# Designing a minibinder against bacterial tRNA-specific adenosine deaminase

The target is bacterial tRNA-specific adenosine deaminase.

Target sequence: MVLFSASDRQYMQKALTLAKRAGKLGEVPVGALLVDETGKLMGSGYNRSIAASDPTAHAEMNAMRQAAAATGNYRLTGSTLYVTLEPCPMCAGALVWARIKRVVFGAYDPKAGALGSTMDLSVLTSLNHHPEVQGGLMADECAQLLKEFFAKRRKSK

Starting binder sequence: ESLAEYYRRRMLEAETARERVYWAAKLAVAKDGSLRRAKETLLGDPAEYAEVASTTEKRSPEIAYEFIESYMVILAEEVRQAEEAASGGNQ

This is the structural model for those sequences.
Amino acid sequence: MVLFSASDRQYMQKALTLAKRAGKLGEVPVGALLVDETGKLMGSGYNRSIAASDPTAHAEMNAMRQAAAATGNYRLTGSTLYVTLEPCPMCAGALVWARIKRVVFGAYDPKAGALGSTMDLSVLTSLNHHPEVQGGLMADECAQLLKEFFAKRRKSK
Amino acid sequence: ESLAEYYRRRMLEAETARERVYWAAKLAVAKDGSLRRAKETLLGDPAEYAEVASTTEKRSPEIAYEFIESYMVILAEEVRQAEEAASGGNQ
């Protein structure tokens, strides 16, 4: 049984606000927040792959880079990452290296999700870190934003 | 000049990322009417956020800029929602 706190919902709502910003800028609408064990915001981001000309500039990557710079350490032990879409293999691997304690994601990604949908890096025993993973928080809202974004792209030409 | 107008002016005049975050946080509190509510609804203590941004800036001004920009996006939405609620809101 997965229980989400009021704080979890508030953080995901803020991540969704960032996702909407990405969508307005023509980026895939994904947003992320990273908080430490006390709930202090250490990083936030949204998808910027096109704007940054950087295939790694996903919301999760931007949030983790910010937290690492703020702490002076690439290990983000004890932190919780909130992201509106299930992390892809790249981001799932990065959060394992960052030692993220807990990942809360919104919509499942049946095509590229690496924390349960196509694979699950959180339970890969050969890796030296296994985050707690909880998906589905505000999933309908997160998924709808993505559906609307891709539907408009097909028709906007 | 209202407190919100004053805070917005100070935010626009700020010379550093830390100062800009500080005034943006005070603007959000002024619009929402409570520091406690701002802490409960978004990012915790605004002073803590400003300290994180300042520490980040020392290591990477570019990363700090991105962090502050995303924080401002969240704050702007919170202010908009609070203003809509106060005026009877768009339903």
């Amino acid at each position: 049984m997965v229980l989400f706190s009021a704080s979890d919902r508030q953080y995901m709502q803020k991540a969704l606000t960032l996702a909407k910003r990405a969508g307005k800028l023509g980026e895939v609408p994904v947003g992320a927040l990273l908080v430490d064990e006390t709930g202090k915001l250490m990083g936030s981001g949204y998808n910027r792959s096109i704007a940054a000309s950087d295939p790694t500039a996903h919301a999760e990557m931007n949030a983790m880079r910010q937290a690492a710079a703020a702490t002076g350490n690439y290990r983000l032990t004890g932190s919780t990452l909130y992201v509106t879409l299930e992390p892809c293999p790249m981001c799932a691997g990065a959060l394992v290296w960052a030692r993220i304690k807990r990942v809360v994601f919104g919509a499942y990604d049946p095509k590229a999700g690496a924390l349960g949908s196509t694979m699950d890096l959180s339970v890969l025993t050969s890796l030296n870190h296994h985050p707690e993973v909880q998906g589905g928080l505000m999933a309908d809202e997160c998924a709808q934003l993505l559906k609307e974004f891709f539907a408009k792209r097909r028709k906007s030409k | 000049e209202s407190l919100a107008e004053y805070y917005r002016r100070r935010m626009l005049e700020a010379e550093t990322a830390r100062e800009r975050v500080y005034w943006a946080a005070k603007l959000a509190v002024a619009k929402d009417g409570s520091l406690r509510r701002a802490k409960e609804t978004l990012l915790g203590d605004p002073a803590e956020y400003a300290e994180v941004a300042s520490t980040t800036e020392k290591r990477s001004p570019e990363i700090a800029y991105e962090f502050i920009e995303s924080y401002m996006v969240i704050l702007a939405e919170e202010v908009r929602q609070a203003e809509e609620a106060a005026s009877g809101g768009n339903q």

All structures and binding changes described here are computed predictions, not laboratory measurements.

## Round 1: Ser34Glu

Ser34, in the binder's third helix, has no steady contact with the target. What does a longer, acidic side chain do here?

Result: Predicted affinity is essentially unchanged, so the starting design remains the reference, the best design so far. Glu34 finds no steady partner either, and binder Phe67 loses contact with target Met42.

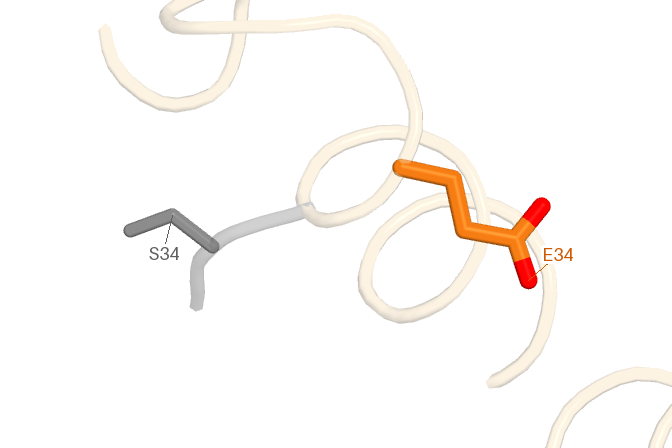
Ser34Glu, with the old binder overlaid on the new pose and no target residue near enough to draw; close-ups show old side chains gray, new ones orange and target residues blue. These views use one predicted model apiece and draw its polar contacts as dashes; the text follows the consensus of the predictions, so the two can differ.

## Round 2: Arg59Met + Glu69Asp

The binder's loop residue Arg59 hydrogen-bonds to the backbone of target Ala69 and Ala70 and lies against Ala69 and Gly72. Binder Glu69, in helix 5, forms a salt bridge with target Arg21 and a hydrogen bond with Tyr46. How do a nonpolar loop residue and a shorter acid fare?

Result: The pair is predicted to improve binding and becomes the reference. Met59 rests on both target alanines, while Asp69 keeps the glutamate's contacts. The binder shifts, and its Arg18 gains a hydrogen bond to the backbone of target Leu41. Methionine plausibly suits the nonpolar alanine patch, though either substitution could be responsible.

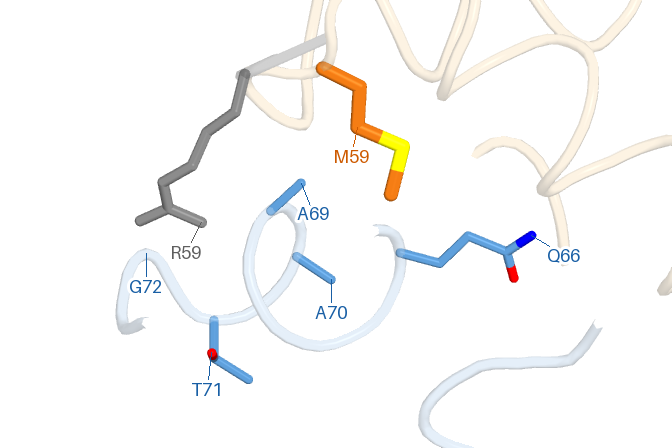
Arg59Met beside target Gln66, Ala69, Ala70 and Gly72.

## Round 3: Glu66Asn + Phe67Asp + Val73Ile + Glu77Pro

Along binder helix 5, Glu66 pairs with target Arg48, Phe67 touches Gln66, Val73 meets Leu18 and Arg21, and Glu77 lies against Thr17. What follows from replacing them together?

Result: Predicted affinity decreases sharply, and the reference stands. The binder cannot be placed reliably. Proline may disrupt the helix, and aspartate puts charge where an aromatic ring sat, but neither effect is isolated.

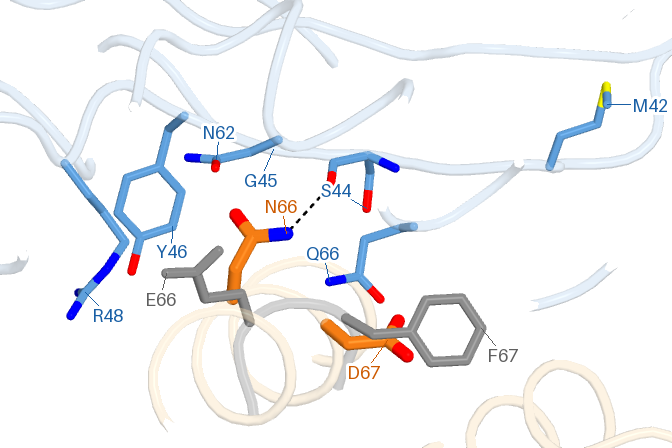
Glu66Asn and Phe67Asp near target Met42, Tyr46, Arg48 and Gln66.

## Round 4: Arg18Ala + Phe67Leu + Asp69Arg + Ile74Ala

Arg18, in binder helix 2, bonds to the backbone of target Leu41. Binder Phe67 touches target Gln66, Asp69 engages Arg21 and Tyr46, and Ile74 sits against Lys14 and Leu18. How do smaller side chains and a charge reversal play out?

Result: The variant is expected to be a much weaker binder and is dropped. No dependable pose emerges. Arg69 might repel target Arg21, and the smaller residues probably give up packing.

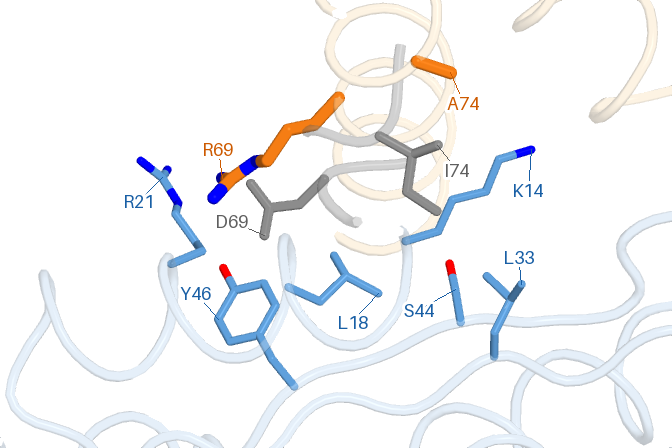
Asp69Arg and Ile74Ala overlaid on the reference pose, near target Lys14, Leu18, Arg21 and Tyr46.

## Round 5: Ile74Gln + Glu77Arg

Binder Ile74 covers target Lys14 and Leu18, with Glu77 next to target Thr17. What happens with an amide and a positive charge in their places?

Result: These substitutions are predicted to impair binding severely and are discarded. The binder's position becomes uncertain. Glutamine may be too polar beside target Leu18, and arginine may be unwelcome near target Lys14 and Arg21.

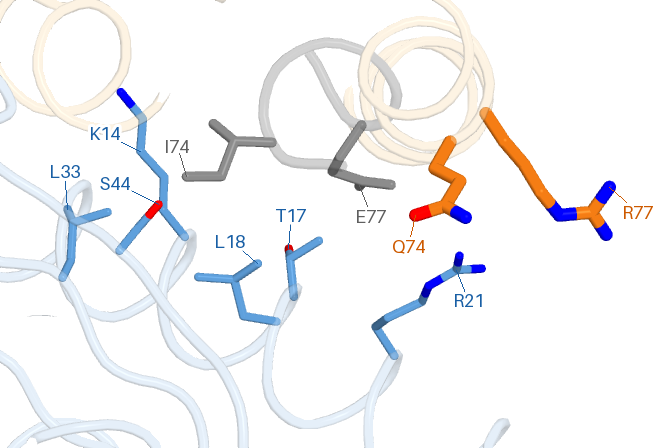
Ile74Gln and Glu77Arg overlaid on the reference pose, near target Lys14, Thr17, Leu18 and Arg21.

## Round 6: Met59Leu + Ile63Val + Asp69Phe

Binder Met59 rests on target Ala69 and Ala70, Ile63 in helix 5 touches Gln66, and Asp69 engages Arg21 and Tyr46. What comes of shortening the first two and making the third aromatic?

Result: The design is predicted to bind better and takes over as the reference. Leu59 keeps the alanine contacts, Val63 only grazes target Gln66, and Phe69 lies against target Arg21. The binder shifts so that its Asp32 pairs with Arg21 and its Phe67 reaches target Leu41 and Gly43. This rearrangement may outweigh the lost polar contacts.

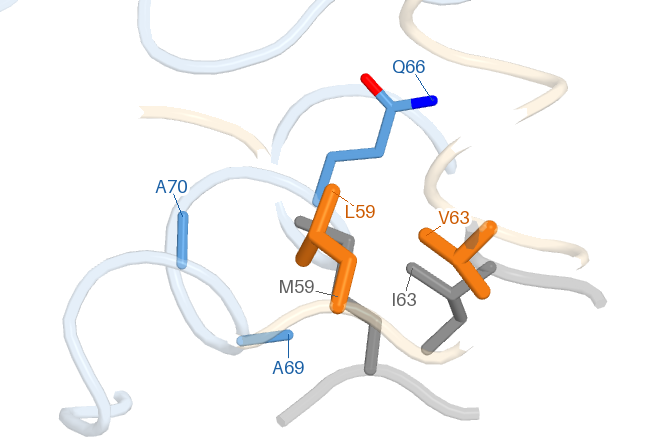
Met59Leu and Ile63Val beside target Gln66, Ala69 and Ala70.

## Round 7: Glu51Tyr + Tyr71Trp

Glu51, in binder helix 4, touches target Lys40, and Tyr71 in helix 5 touches target Leu41. How does this target loop respond to bulkier side chains?

Result: Predicted affinity decreases steeply, so neither is kept. Both contacts persist, and Tyr51 even adds a hydrogen bond to the Leu41 backbone. The contacts do not explain the loss.

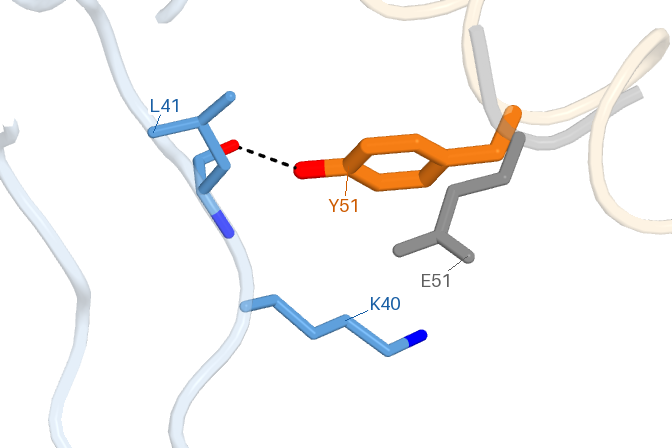
Glu51Tyr beside target Lys40 and Leu41.

## Round 8: Thr55Asn + Leu59Met + Ser70Thr + Ala85Glu

Thr55, in binder helix 4, brushes target Lys40, Leu41, Met42 and Ala70. Binder Leu59 rests on the alanine patch, Ser70 touches target Leu18, and Ala85 has no steady partner. What is the combined effect?

Result: Predicted binding stays about level, and the reference is retained. Asn55 hydrogen-bonds to target Lys40 and the Leu41 backbone, Met59 adds Gln66, and Thr70 gains Tyr46 and a hydrogen bond to Ser44. Glu85 remains unpaired. Extra contacts evidently need not raise predicted affinity.

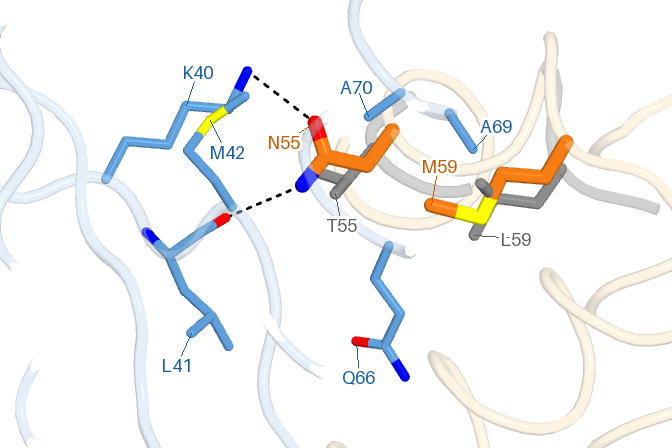
Leu59Met and Thr55Asn near target Lys40, Leu41, Gln66 and Ala70.

## Round 9: Leu59Met

Binder Leu59 touches target Ala69 and Ala70. What does methionine do on its own?

Result: It is predicted to boost binding and enters the reference. Met59 keeps both alanines and also reaches target Gln66, probably because its chain is longer and more flexible. The other round 8 substitutions may therefore have collectively masked this benefit.

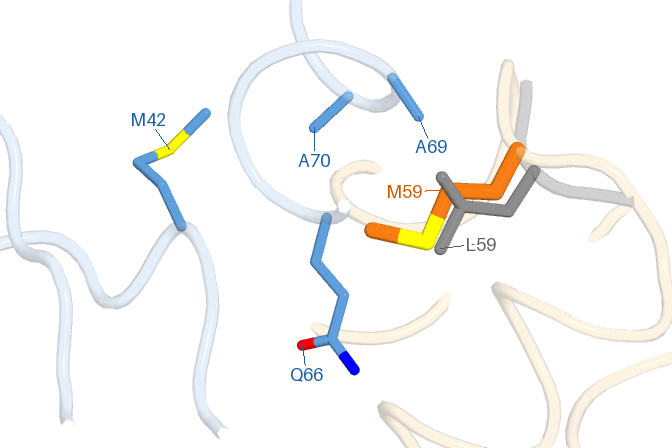
Leu59Met near target Met42, Gln66, Ala69 and Ala70.

## Round 10: Val63Leu + Glu77Arg

Binder Val63 now touches target Gln66, and Glu77 still lies against target Thr17. How do leucine and arginine compare?

Result: The variant is predicted to bind far worse and is set aside. It has no reliable placement. Glu77Arg also featured in round 5, which casts suspicion on the charge reversal, although it has not been tested alone.

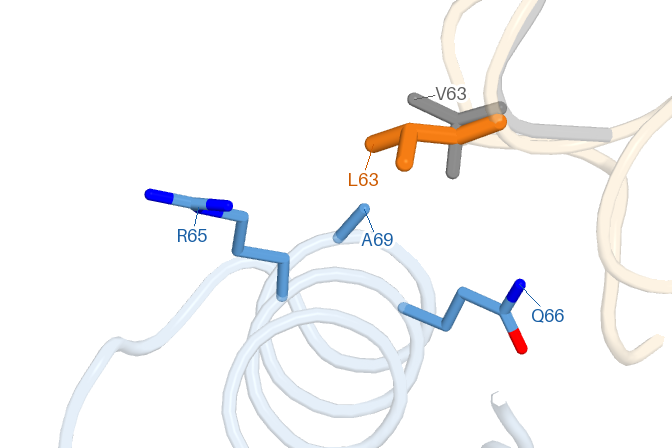
Val63Leu overlaid on the reference pose, near target Arg65, Gln66 and Ala69.

## Round 11: Ser34Glu + Arg36Ala

Neither Ser34 nor Arg36, both in binder helix 3, contacts the target steadily. What happens when this helix becomes more negative?

Result: Predicted affinity increases, and both substitutions carry forward. Glu34 forms a salt bridge with target Lys24, while Ala36 has no partner. Ser34Glu made no difference in round 1, so the intervening pose shifts or the removal of Arg36 may be what allows the pairing.

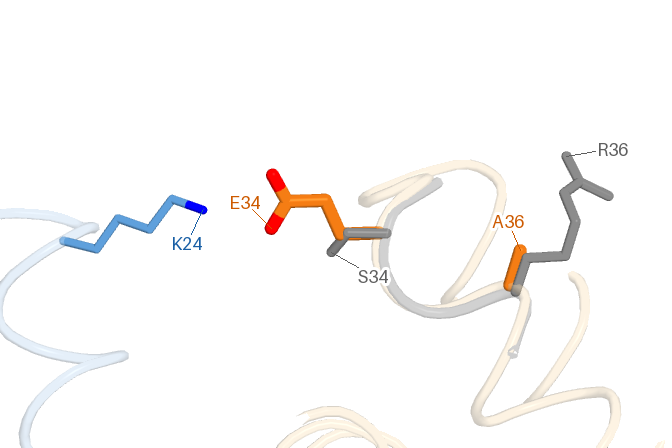
Ser34Glu and Arg36Ala with target Lys24.

## Round 12: Asp32Asn + Thr55Leu + Glu66Tyr + Tyr71Met

The binder's loop residue Asp32 pairs with target Arg21, and its Glu66 with Arg48. Binder Thr55 skims target Lys40, Leu41, Met42 and Ala70, while Tyr71 touches Leu41. How does a less charged, more hydrophobic surface perform?

Result: The set is predicted to diminish binding greatly and is rejected. The complex has no trustworthy arrangement. Removing both acids from the target's arginines may contribute, but the other substitutions could matter as much.

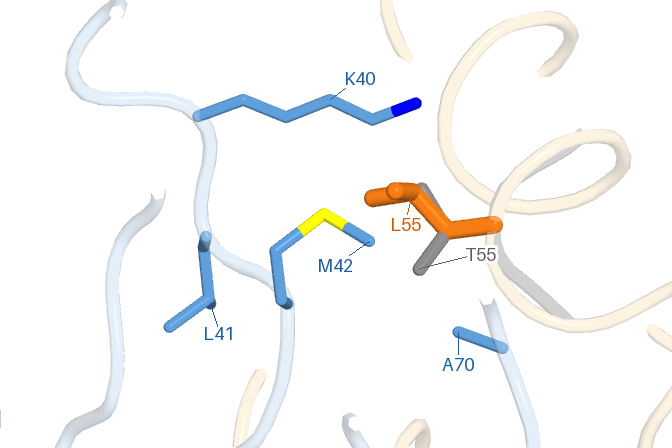
Thr55Leu overlaid on the reference pose, near target Lys40, Leu41, Met42 and Ala70.

## Round 13: Ala28Leu + Ser54Glu + Val63Ile + Phe69Asp

Binder Ala28 (helix 2) and Ser54 (helix 4) lack steady partners. Binder Val63 touches target Gln66, and Phe69 lies against Arg21. What comes of enlarging the first two and restoring earlier residues at the others?

Result: This design is expected to be a stronger binder and becomes the reference. Ile63 reaches target Ala69 as well as Gln66, and Asp69 hydrogen-bonds to Tyr46. Glu54 just grazes target Lys40, and Leu28 makes no steady contact. The restored residues are plausible contributors, though neither is isolated.

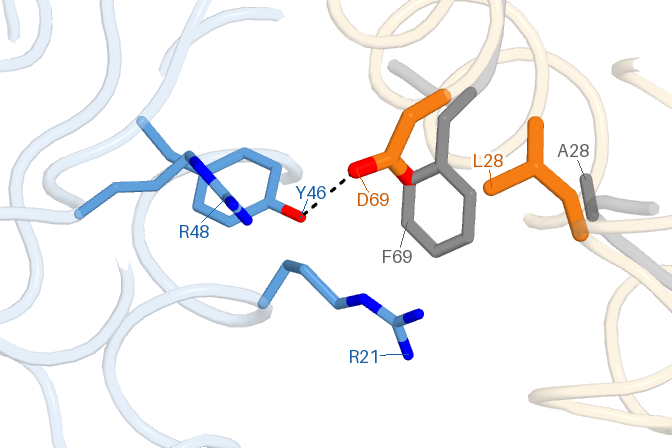
Phe69Asp and Ala28Leu, shown with target Arg21, Tyr46 and Arg48.

## Round 14: Glu54Ser + Ala82Glu

Binder Glu54 grazes target Lys40, while Ala82 in helix 5 has no steady partner. Does moving the negative charge matter?

Result: Predicted affinity hardly moves, and the reference stays. Neither new residue engages the target, but binder Glu51 pairs with Lys40. Glu54 thus seems unlikely to explain the previous round's gain.

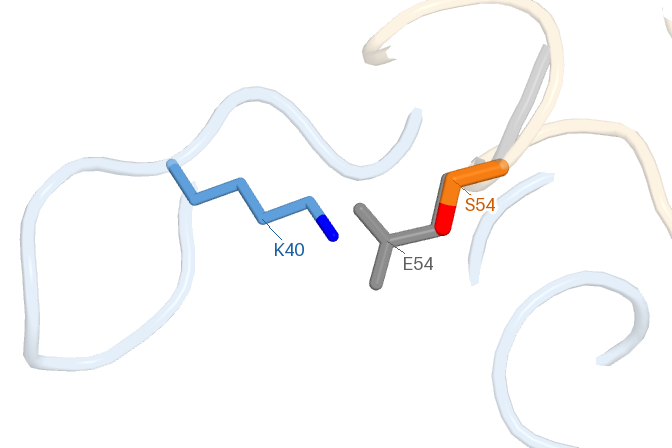
Glu54Ser near target Lys40.

## Round 15: Leu35Phe

Leu35, in binder helix 3, makes only glancing contact with target Arg21. What does an aromatic ring change?

Result: The variant is predicted to bind about as well and is not adopted. Phe35 settles against Arg21, and binder Ser70 gains a hydrogen bond to the backbone of target Ser44. Perhaps Arg21, already met by binder Asp32 and Val73, has little more to offer.

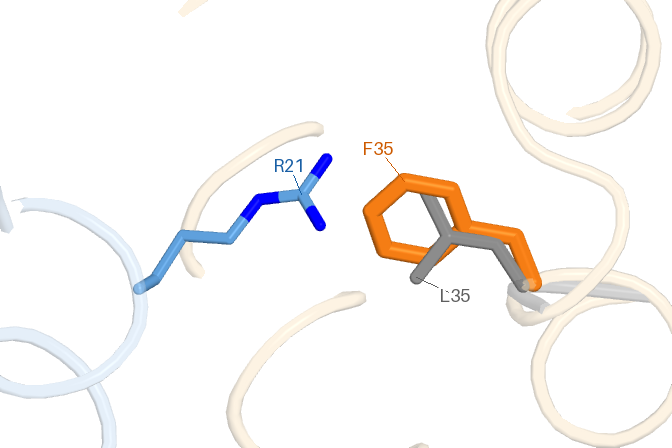
Leu35Phe beside target Arg21.

## Round 16: Asp32Thr

Binder Asp32 forms a salt bridge with target Arg21. What happens when a small, neutral residue replaces it?

Result: Binding is predicted to be much the same, leaving the reference in place. Thr32 hardly touches Arg21, but binder Glu34 takes up that salt bridge and Glu66 pairs with target Arg48. These acids apparently compensate.

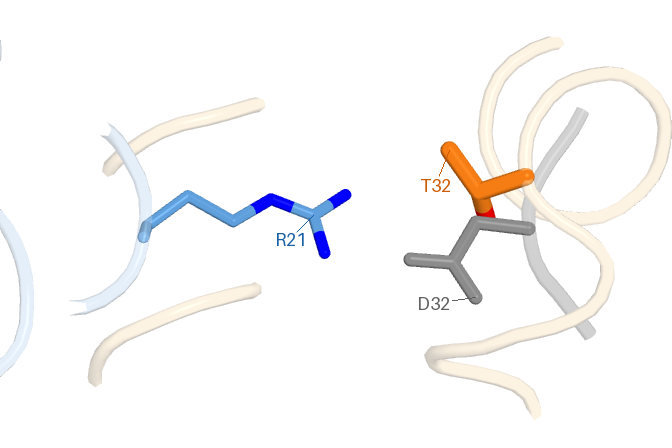
Asp32Thr near target Arg21.

## Round 17: Asp32Gln + Ile74Phe

Binder Asp32 pairs with target Arg21, and Ile74 covers target Lys14 and Leu18. How do an amide and a larger hydrophobic residue fare?

Result: A large decrease in affinity is predicted, and the pair is not kept. Gln32 hydrogen-bonds to Arg21, while Phe74 extends its contacts to target Leu41 and Ser44. Since position 32 tolerated a neutral threonine, crowding by Phe74 is the likelier cause, though this remains unproven.

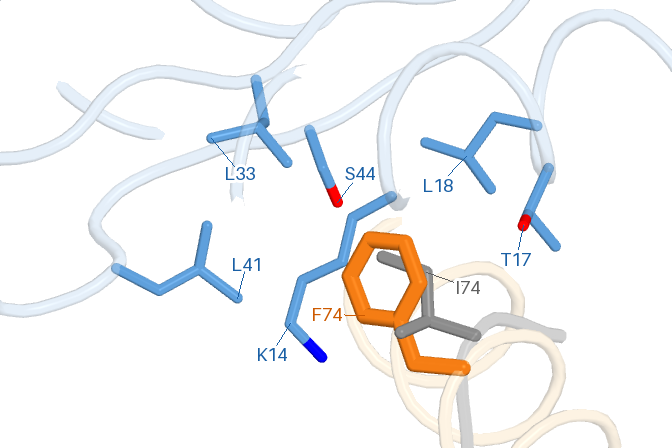
Ile74Phe among target Lys14, Leu18, Leu41 and Ser44.

## What this target wants from a binder

The best design comes from round 13 and carries Ala28Leu + Ser34Glu + Arg36Ala + Ser54Glu + Arg59Met + Glu69Asp. Its interface is confidently modelled, and it is predicted to bind far better than the starting design.

Final binder sequence: ESLAEYYRRRMLEAETARERVYWAAKLLVAKDGELARAKETLLGDPAEYAEVAETTEKMSPEIAYEFIDSYMVILAEEVRQAEEAASGGNQ

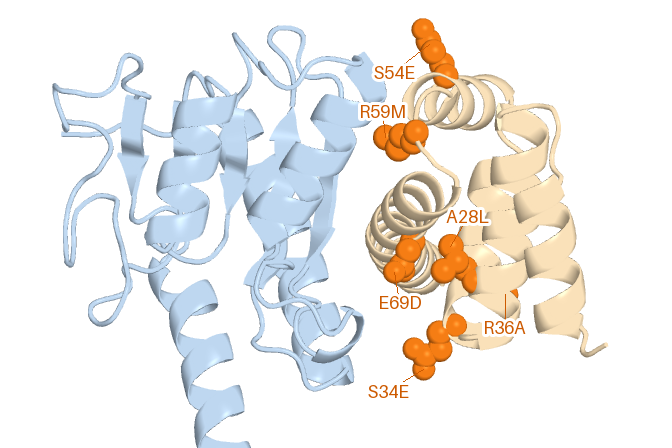
The final complex, with the target pale blue, the binder pale orange and side chains that differ from the start as orange spheres.

The predictions favor a largely nonpolar core on binder helix 5. Phe67 covers target Leu41, Met42, Gly43 and Gln66, with Tyr71 also on Leu41, while a small Ser70 and the branched Val73 and Ile74 surround target Leu18. Binder Met59 and Ile63 extend this surface over target Gln66 and the alanine patch. The preference for methionine over leucine at 59 is the only gain shown by a lone substitution.

Around this core, the predictions favor acids: binder Asp32 for target Arg21, Glu34 for Lys24, Glu78 for Lys14, Asp69 for Tyr46 and Glu77 beside Thr17. There is some latitude, since threonine is tolerated at 32 and phenylalanine served at 69.

The predictions argue against arginine at binder positions 69 and 77, proline within helix 5, and replacing Phe67, Tyr71 or Ile74, although each of these warnings comes from combined substitutions.